# Fitting a nanobody to cytochrome b-c1 complex subunit 6

How do you cover a hydrophobic patch when charged side chains surround it? That was the problem posed by this site on subunit 6 of the green plant cytochrome b-c1 complex, where leucines and a phenylalanine lay close to lysines and acidic residues.

Target: MSDEEVVDPKATLEVSCKPKCVRQLKEYQACTKRVEGDESGHKHCTGQYFDYWHCIDKCVAAKLFDHLK

Starting nanobody (VHH): QVQLVESGGGLVQPGGSLRLSCVASGFSFSDPGRRAMGWFRQAPGKEREGLSLILLYGGGATSYSDSVKGRFTISRDNAKNTVYLQMNSLKPEDTAVYYCVAAFLTYRGIYDYWGQGTQVTVSS

Nothing was measured at the bench: the structures and all effects on binding were model predictions. Numbering runs sequentially along each chain, without an antibody scheme, and "the template" means the best design at the time.

## Round 1: position 55

Substituting L to I at position 55, in CDR2, was predicted to be harmless. Both isomers rested against target D57 and A61, so moving the branch point apparently mattered little. The template kept leucine.

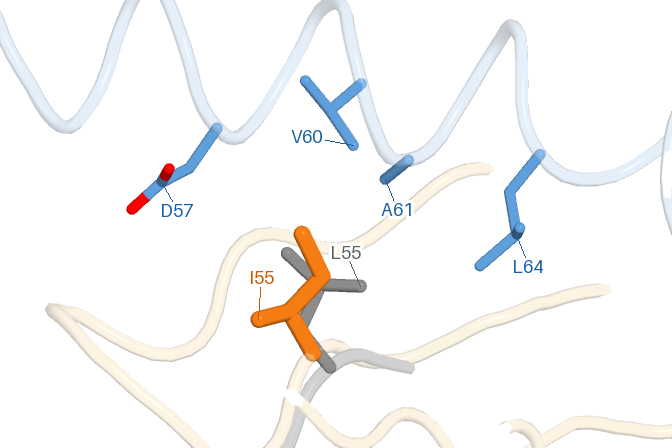
L to I at position 55, with the old side chain gray, the new one orange, and target D57, V60, A61 and L64 blue. These views use one predicted model apiece and draw its polar contacts as dashes; some don't hold up in repeat predictions, and the text doesn't count them.

## Round 2: position 36

A to I at position 36, in CDR1, ranked worse and was dropped. Alanine had only grazed target L64, and with isoleucine the model found no reliable binding arrangement. There may have been too little room for a branched side chain.

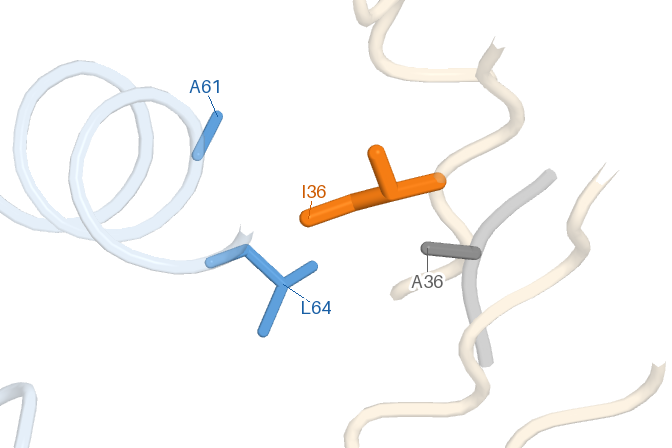
A to I at position 36, with target A61 and L64.

## Round 3: position 107

Y to S at position 107, in CDR3, left predicted affinity about level and was not retained. Tyrosine had brushed target D8 and P9, whereas serine brushed K10, A11 and T12. Binder R34 shifted its packing from the like-charged target K10 to E14, binder I110 reached target L13, and binder L53 lost target L68. These changes may have offset one another.

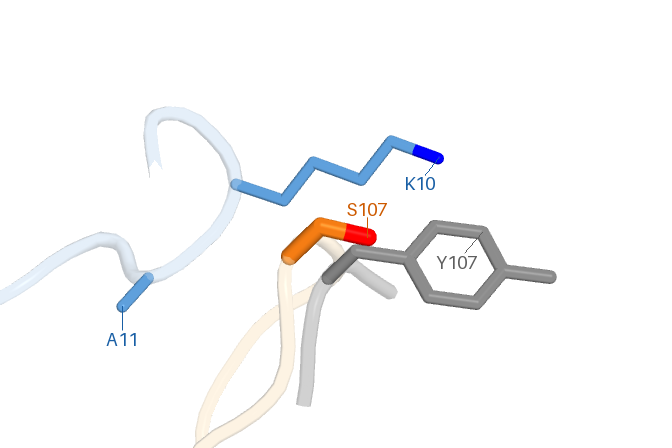
Y to S at position 107, with target K10 and A11 and the old binder overlaid on the new pose.

## Round 4: position 107

With Y to I at position 107, the design ranked about the same. Isoleucine sat against target D8, which tyrosine had only skimmed, but the closer contact brought no evident advantage. Tyrosine stayed.

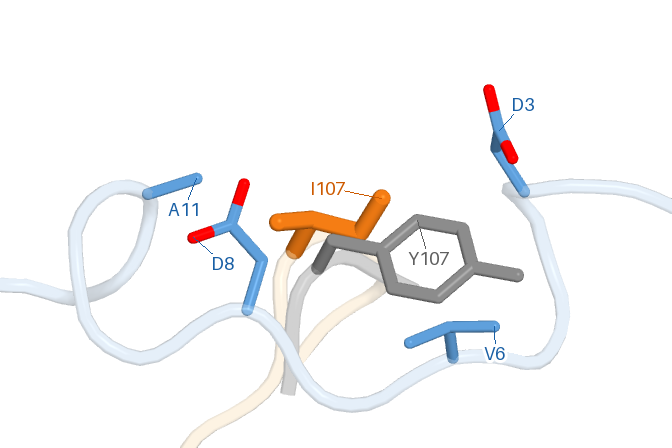
Y to I at position 107, with target D3, V6, D8 and A11 and the old binder overlaid on the new pose.

## Round 5: position 55

L to N at position 55 gave a much poorer predicted binder and was discarded. Leucine had covered target D57 and A61, while the asparagine variant had no dependable pose. Since isoleucine had been tolerated and asparagine is roughly as large, the likely requirement was hydrophobicity.

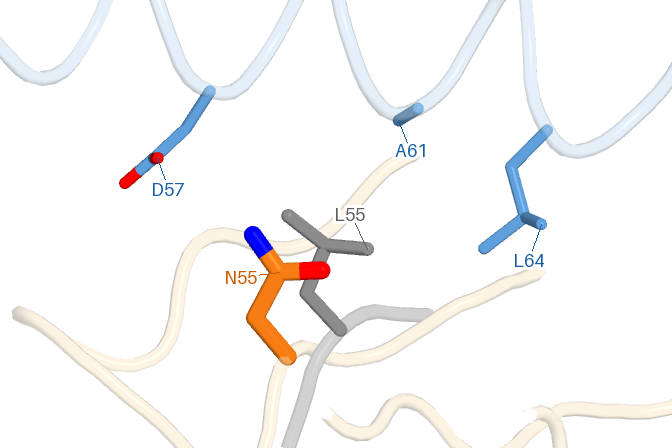
L to N at position 55, with target D57, A61 and L64.

## Round 6: position 57

Predicted affinity increased with Y to W at position 57, in CDR2. Tyrosine had scarcely reached target D57 and V60. Tryptophan lay against target K10 and V60 and hydrogen-bonded to D57, plausibly because indole combines a broad face with an NH donor. Elsewhere, binder R34 gained a salt bridge to target D8, and binder D112 eased away from target L68. This design became the template.

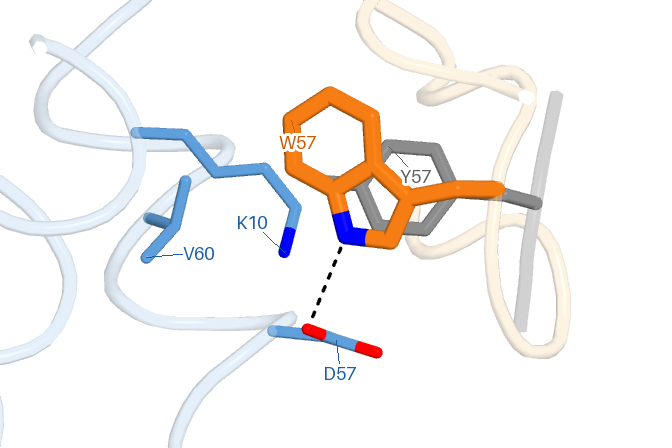
Y to W at position 57, with target K10, D57 and V60.

## Round 7: position 105

L to D at position 105, in CDR3, was predicted to be very harmful. Leucine had nestled among target P9, K10 and L64, but aspartate held no lasting contact. The binder also lost the R34 bridge to target D8, W57 packing on target K10, and the T62 backbone hydrogen bond to target K58. A carboxylate probably suited this carbon-rich surface poorly, and leucine remained.

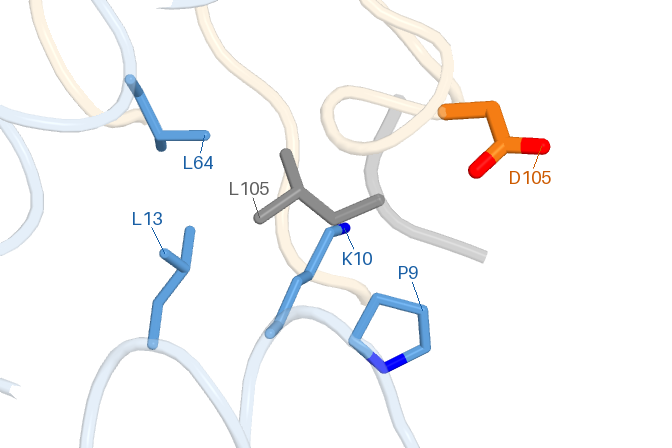
L to D at position 105, with target P9, K10, L13 and L64.

## Round 8: position 57

W to Q at position 57 made the design far less likely to bind, by the model. No convincing complex emerged, and tryptophan was kept. Glutamine can donate a hydrogen bond, but presumably could not replace the ring surface against target K10 and V60.

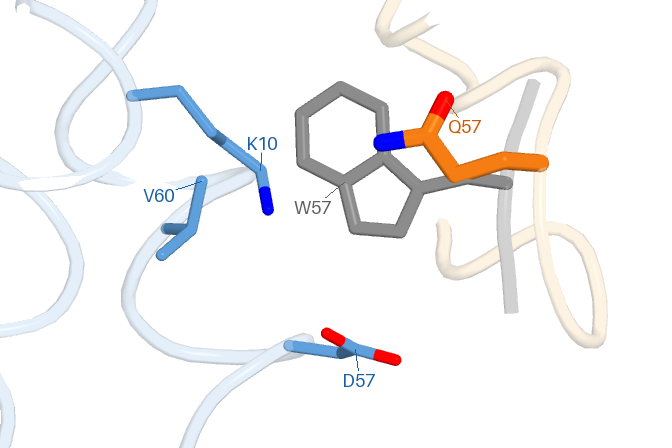
W to Q at position 57, with target K10, D57 and V60.

## Round 9: position 34

R to I at position 34, in CDR1, ranked far worse and was rejected. Isoleucine preserved packing on target K10 but could not form the salt bridge to D8. Binder L105 also lost target K10, and binder I110 lost target P9, suggesting that arginine helped position this whole stretch of the target.

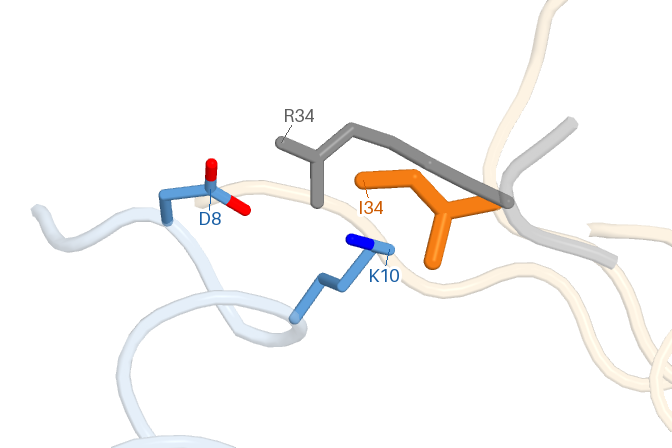
R to I at position 34, with target D8 and K10.

## Round 10: position 57

Predicted affinity decreased sharply with W to F at position 57, and the model could not place the binder reliably. Phenylalanine lacked a donor for target D57 and offered less surface to K10 and V60. Together with tyrosine and glutamine, this suggested that indole's size and donor geometry both mattered. Tryptophan stayed.

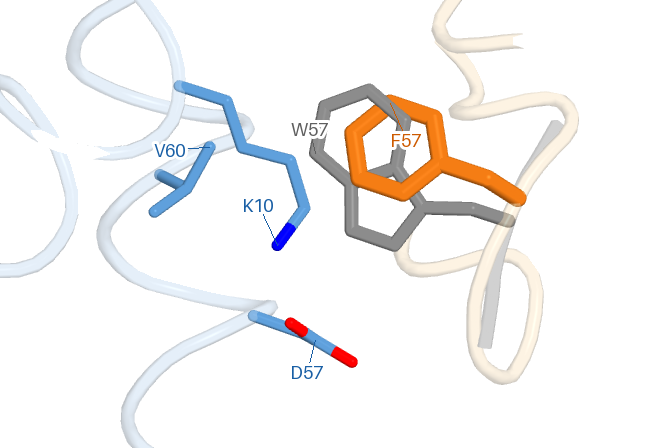
W to F at position 57, with target K10, D57 and V60.

## Round 11: position 112

D to K at position 112, in CDR3, produced a better predicted binder. Aspartate had made only glancing contact with target L68, whereas lysine lay along it and hydrogen-bonded to its backbone. A positive charge may also have suited the nearby target C-terminus. Binder G33 gained a backbone hydrogen bond to target K10, and binder F40 reached target K69. The template now carried both W57 and K112.

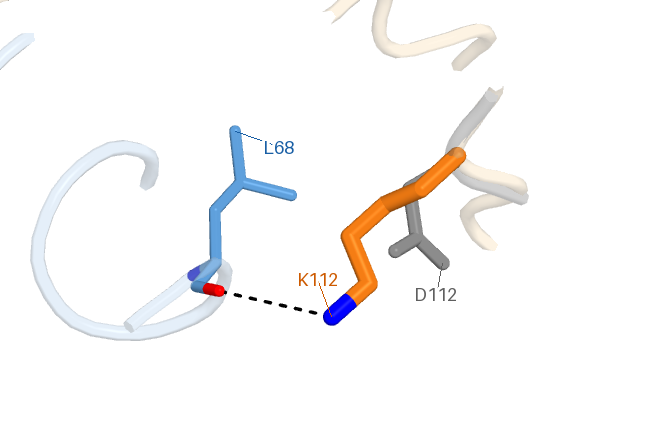
D to K at position 112, with target L68.

## Round 12: position 61

A to T at position 61, in CDR2, was predicted to be harmful and was not kept. Threonine added target K58 to alanine's contact with target D57, but the bond from binder G33 to target K10 disappeared. The extra bulk may have nudged the binder, though the contacts gave no clear explanation.

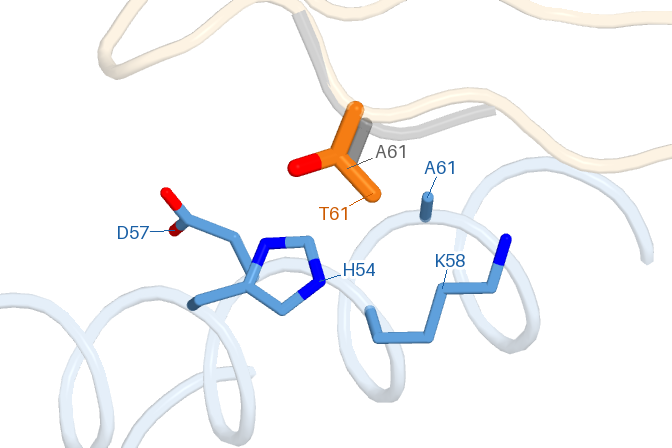
A to T at position 61, with target H54, D57, K58 and A61.

## Round 13: position 33

G to E at position 33, in CDR1, made little difference to the ranking. Glycine's backbone hydrogen bond to target K10 vanished, and glutamate found no stable partner, so that bond seemed dispensable. The template was unchanged.

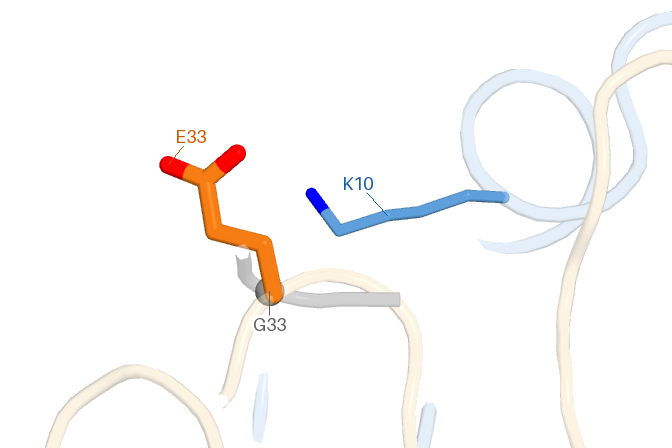
G to E at position 33, with target K10.

## Round 14: position 53

A far poorer predicted binder resulted from L to Q at position 53, in CDR2. Glutamine still touched target L64 and F65 and even hydrogen-bonded to the F65 backbone, while binder S63 lost target F65 and binder G33 lost target K10. The new bond probably did not repay the cost of burying an amide against hydrophobic residues. Leucine was retained.

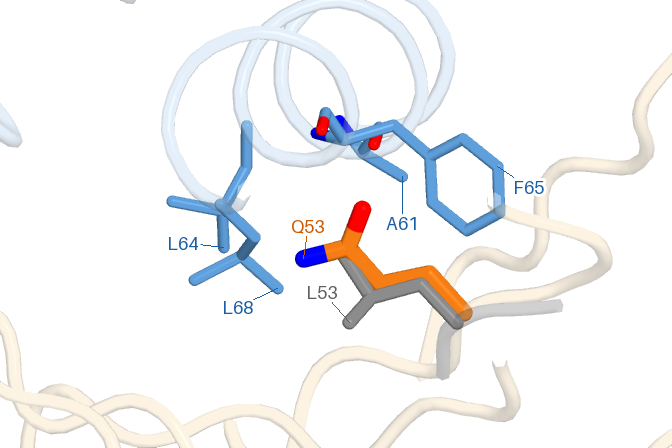
L to Q at position 53, with target A61, L64, F65 and L68.

## Round 15: position 33

G to D at position 33 was predicted to be harmless. A salt bridge to target K10 replaced the backbone hydrogen bond to the same residue. Exposed ion pairs compete with water, which may explain the even trade. Glycine stayed in the template.

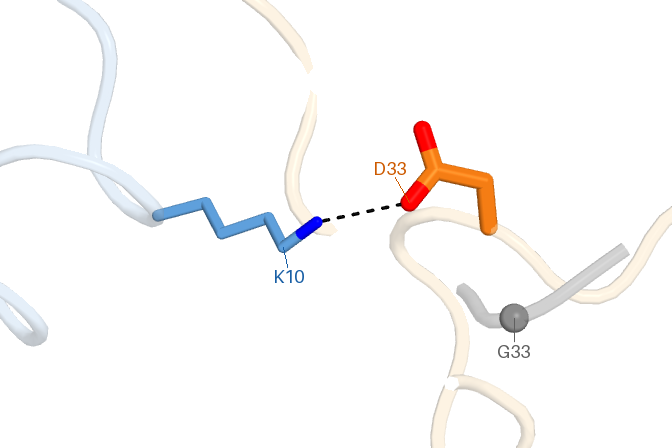
G to D at position 33, with target K10.

## Round 16: position 107

Y to I at position 107, retried on the updated template, ranked about level and was not adopted. This time tyrosine leaned on target D8, and isoleucine only skimmed V7, D8 and P9. Close packing here again appeared optional.

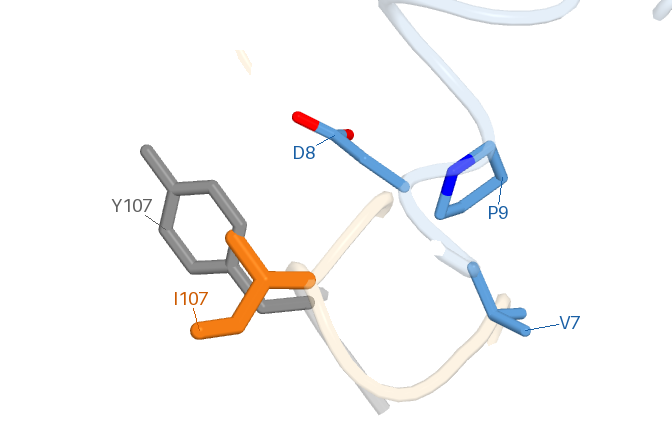
Y to I at position 107, with target V7, D8 and P9.

## Round 17: position 105

Repeating L to D at position 105 greatly decreased predicted affinity. Aspartate kept contact with target K10 but lost L64, and the binder shifted. Its R34 switched salt bridges from target D8 to E14, its G33 lost target K10, and its Y107 lost target D8. The neighboring lysine apparently could not compensate for lost hydrophobic packing, so leucine stayed.

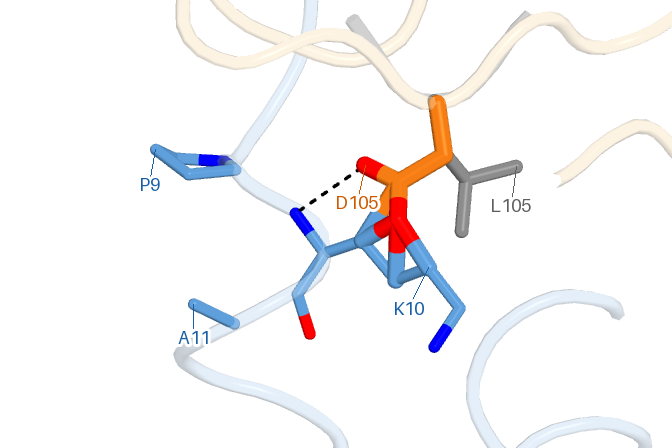
L to D at position 105, with target P9, K10 and A11 and the old binder overlaid on the new pose.

## Round 18: position 62

After T to S at position 62, in CDR2, the design was about as likely to bind, by the model. The backbone hydrogen bond to target K58 gave way to faint contacts with K58 and A61, while binder S63 gained target A62, perhaps in compensation. Threonine was kept.

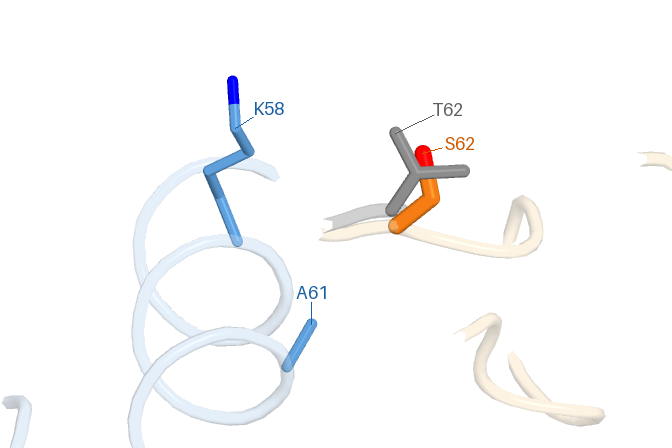
T to S at position 62, with target K58 and A61.

## What this target wants from a binder

The best design came from round 11 and combined Y to W at position 57 with D to K at position 112. It ranked far better than the start, and its interface was modelled with confidence.

Final nanobody: QVQLVESGGGLVQPGGSLRLSCVASGFSFSDPGRRAMGWFRQAPGKEREGLSLILLWGGGATSYSDSVKGRFTISRDNAKNTVYLQMNSLKPEDTAVYYCVAAFLTYRGIYKYWGQGTQVTVSS

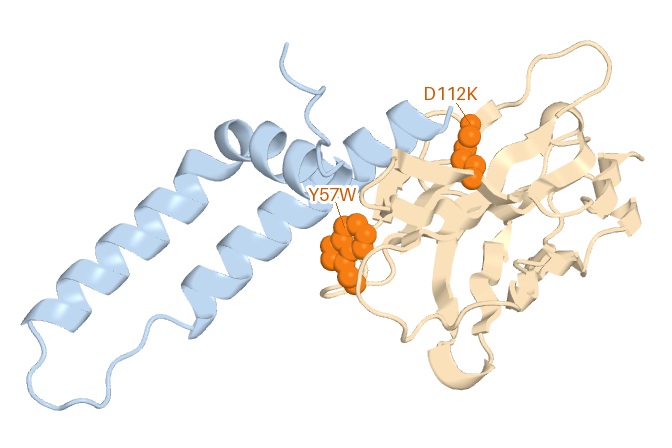
The final complex, with the target pale blue, the binder pale orange, and side chains that differ from the start as orange spheres.

The predictions favored a hydrophobic center: binder L53 against target L64 and F65, leucine or isoleucine at binder position 55 against target D57 and A61, and binder L105 against target K10 and L64. Around it, they favored side chains that both packed and made a polar bond: binder W57 bonding to target D57, binder R34 pairing with target D8, and binder K112 reaching the backbone of target L68.

Binder positions 33, 62 and 107 tolerated the substitutions tried. The things to avoid, by the model, were polar or charged replacements for the central leucines, added bulk at positions 36 and 61, smaller residues at 57, and loss of the arginine at 34. A new hydrogen bond or salt bridge alone did not guarantee a better predicted binder.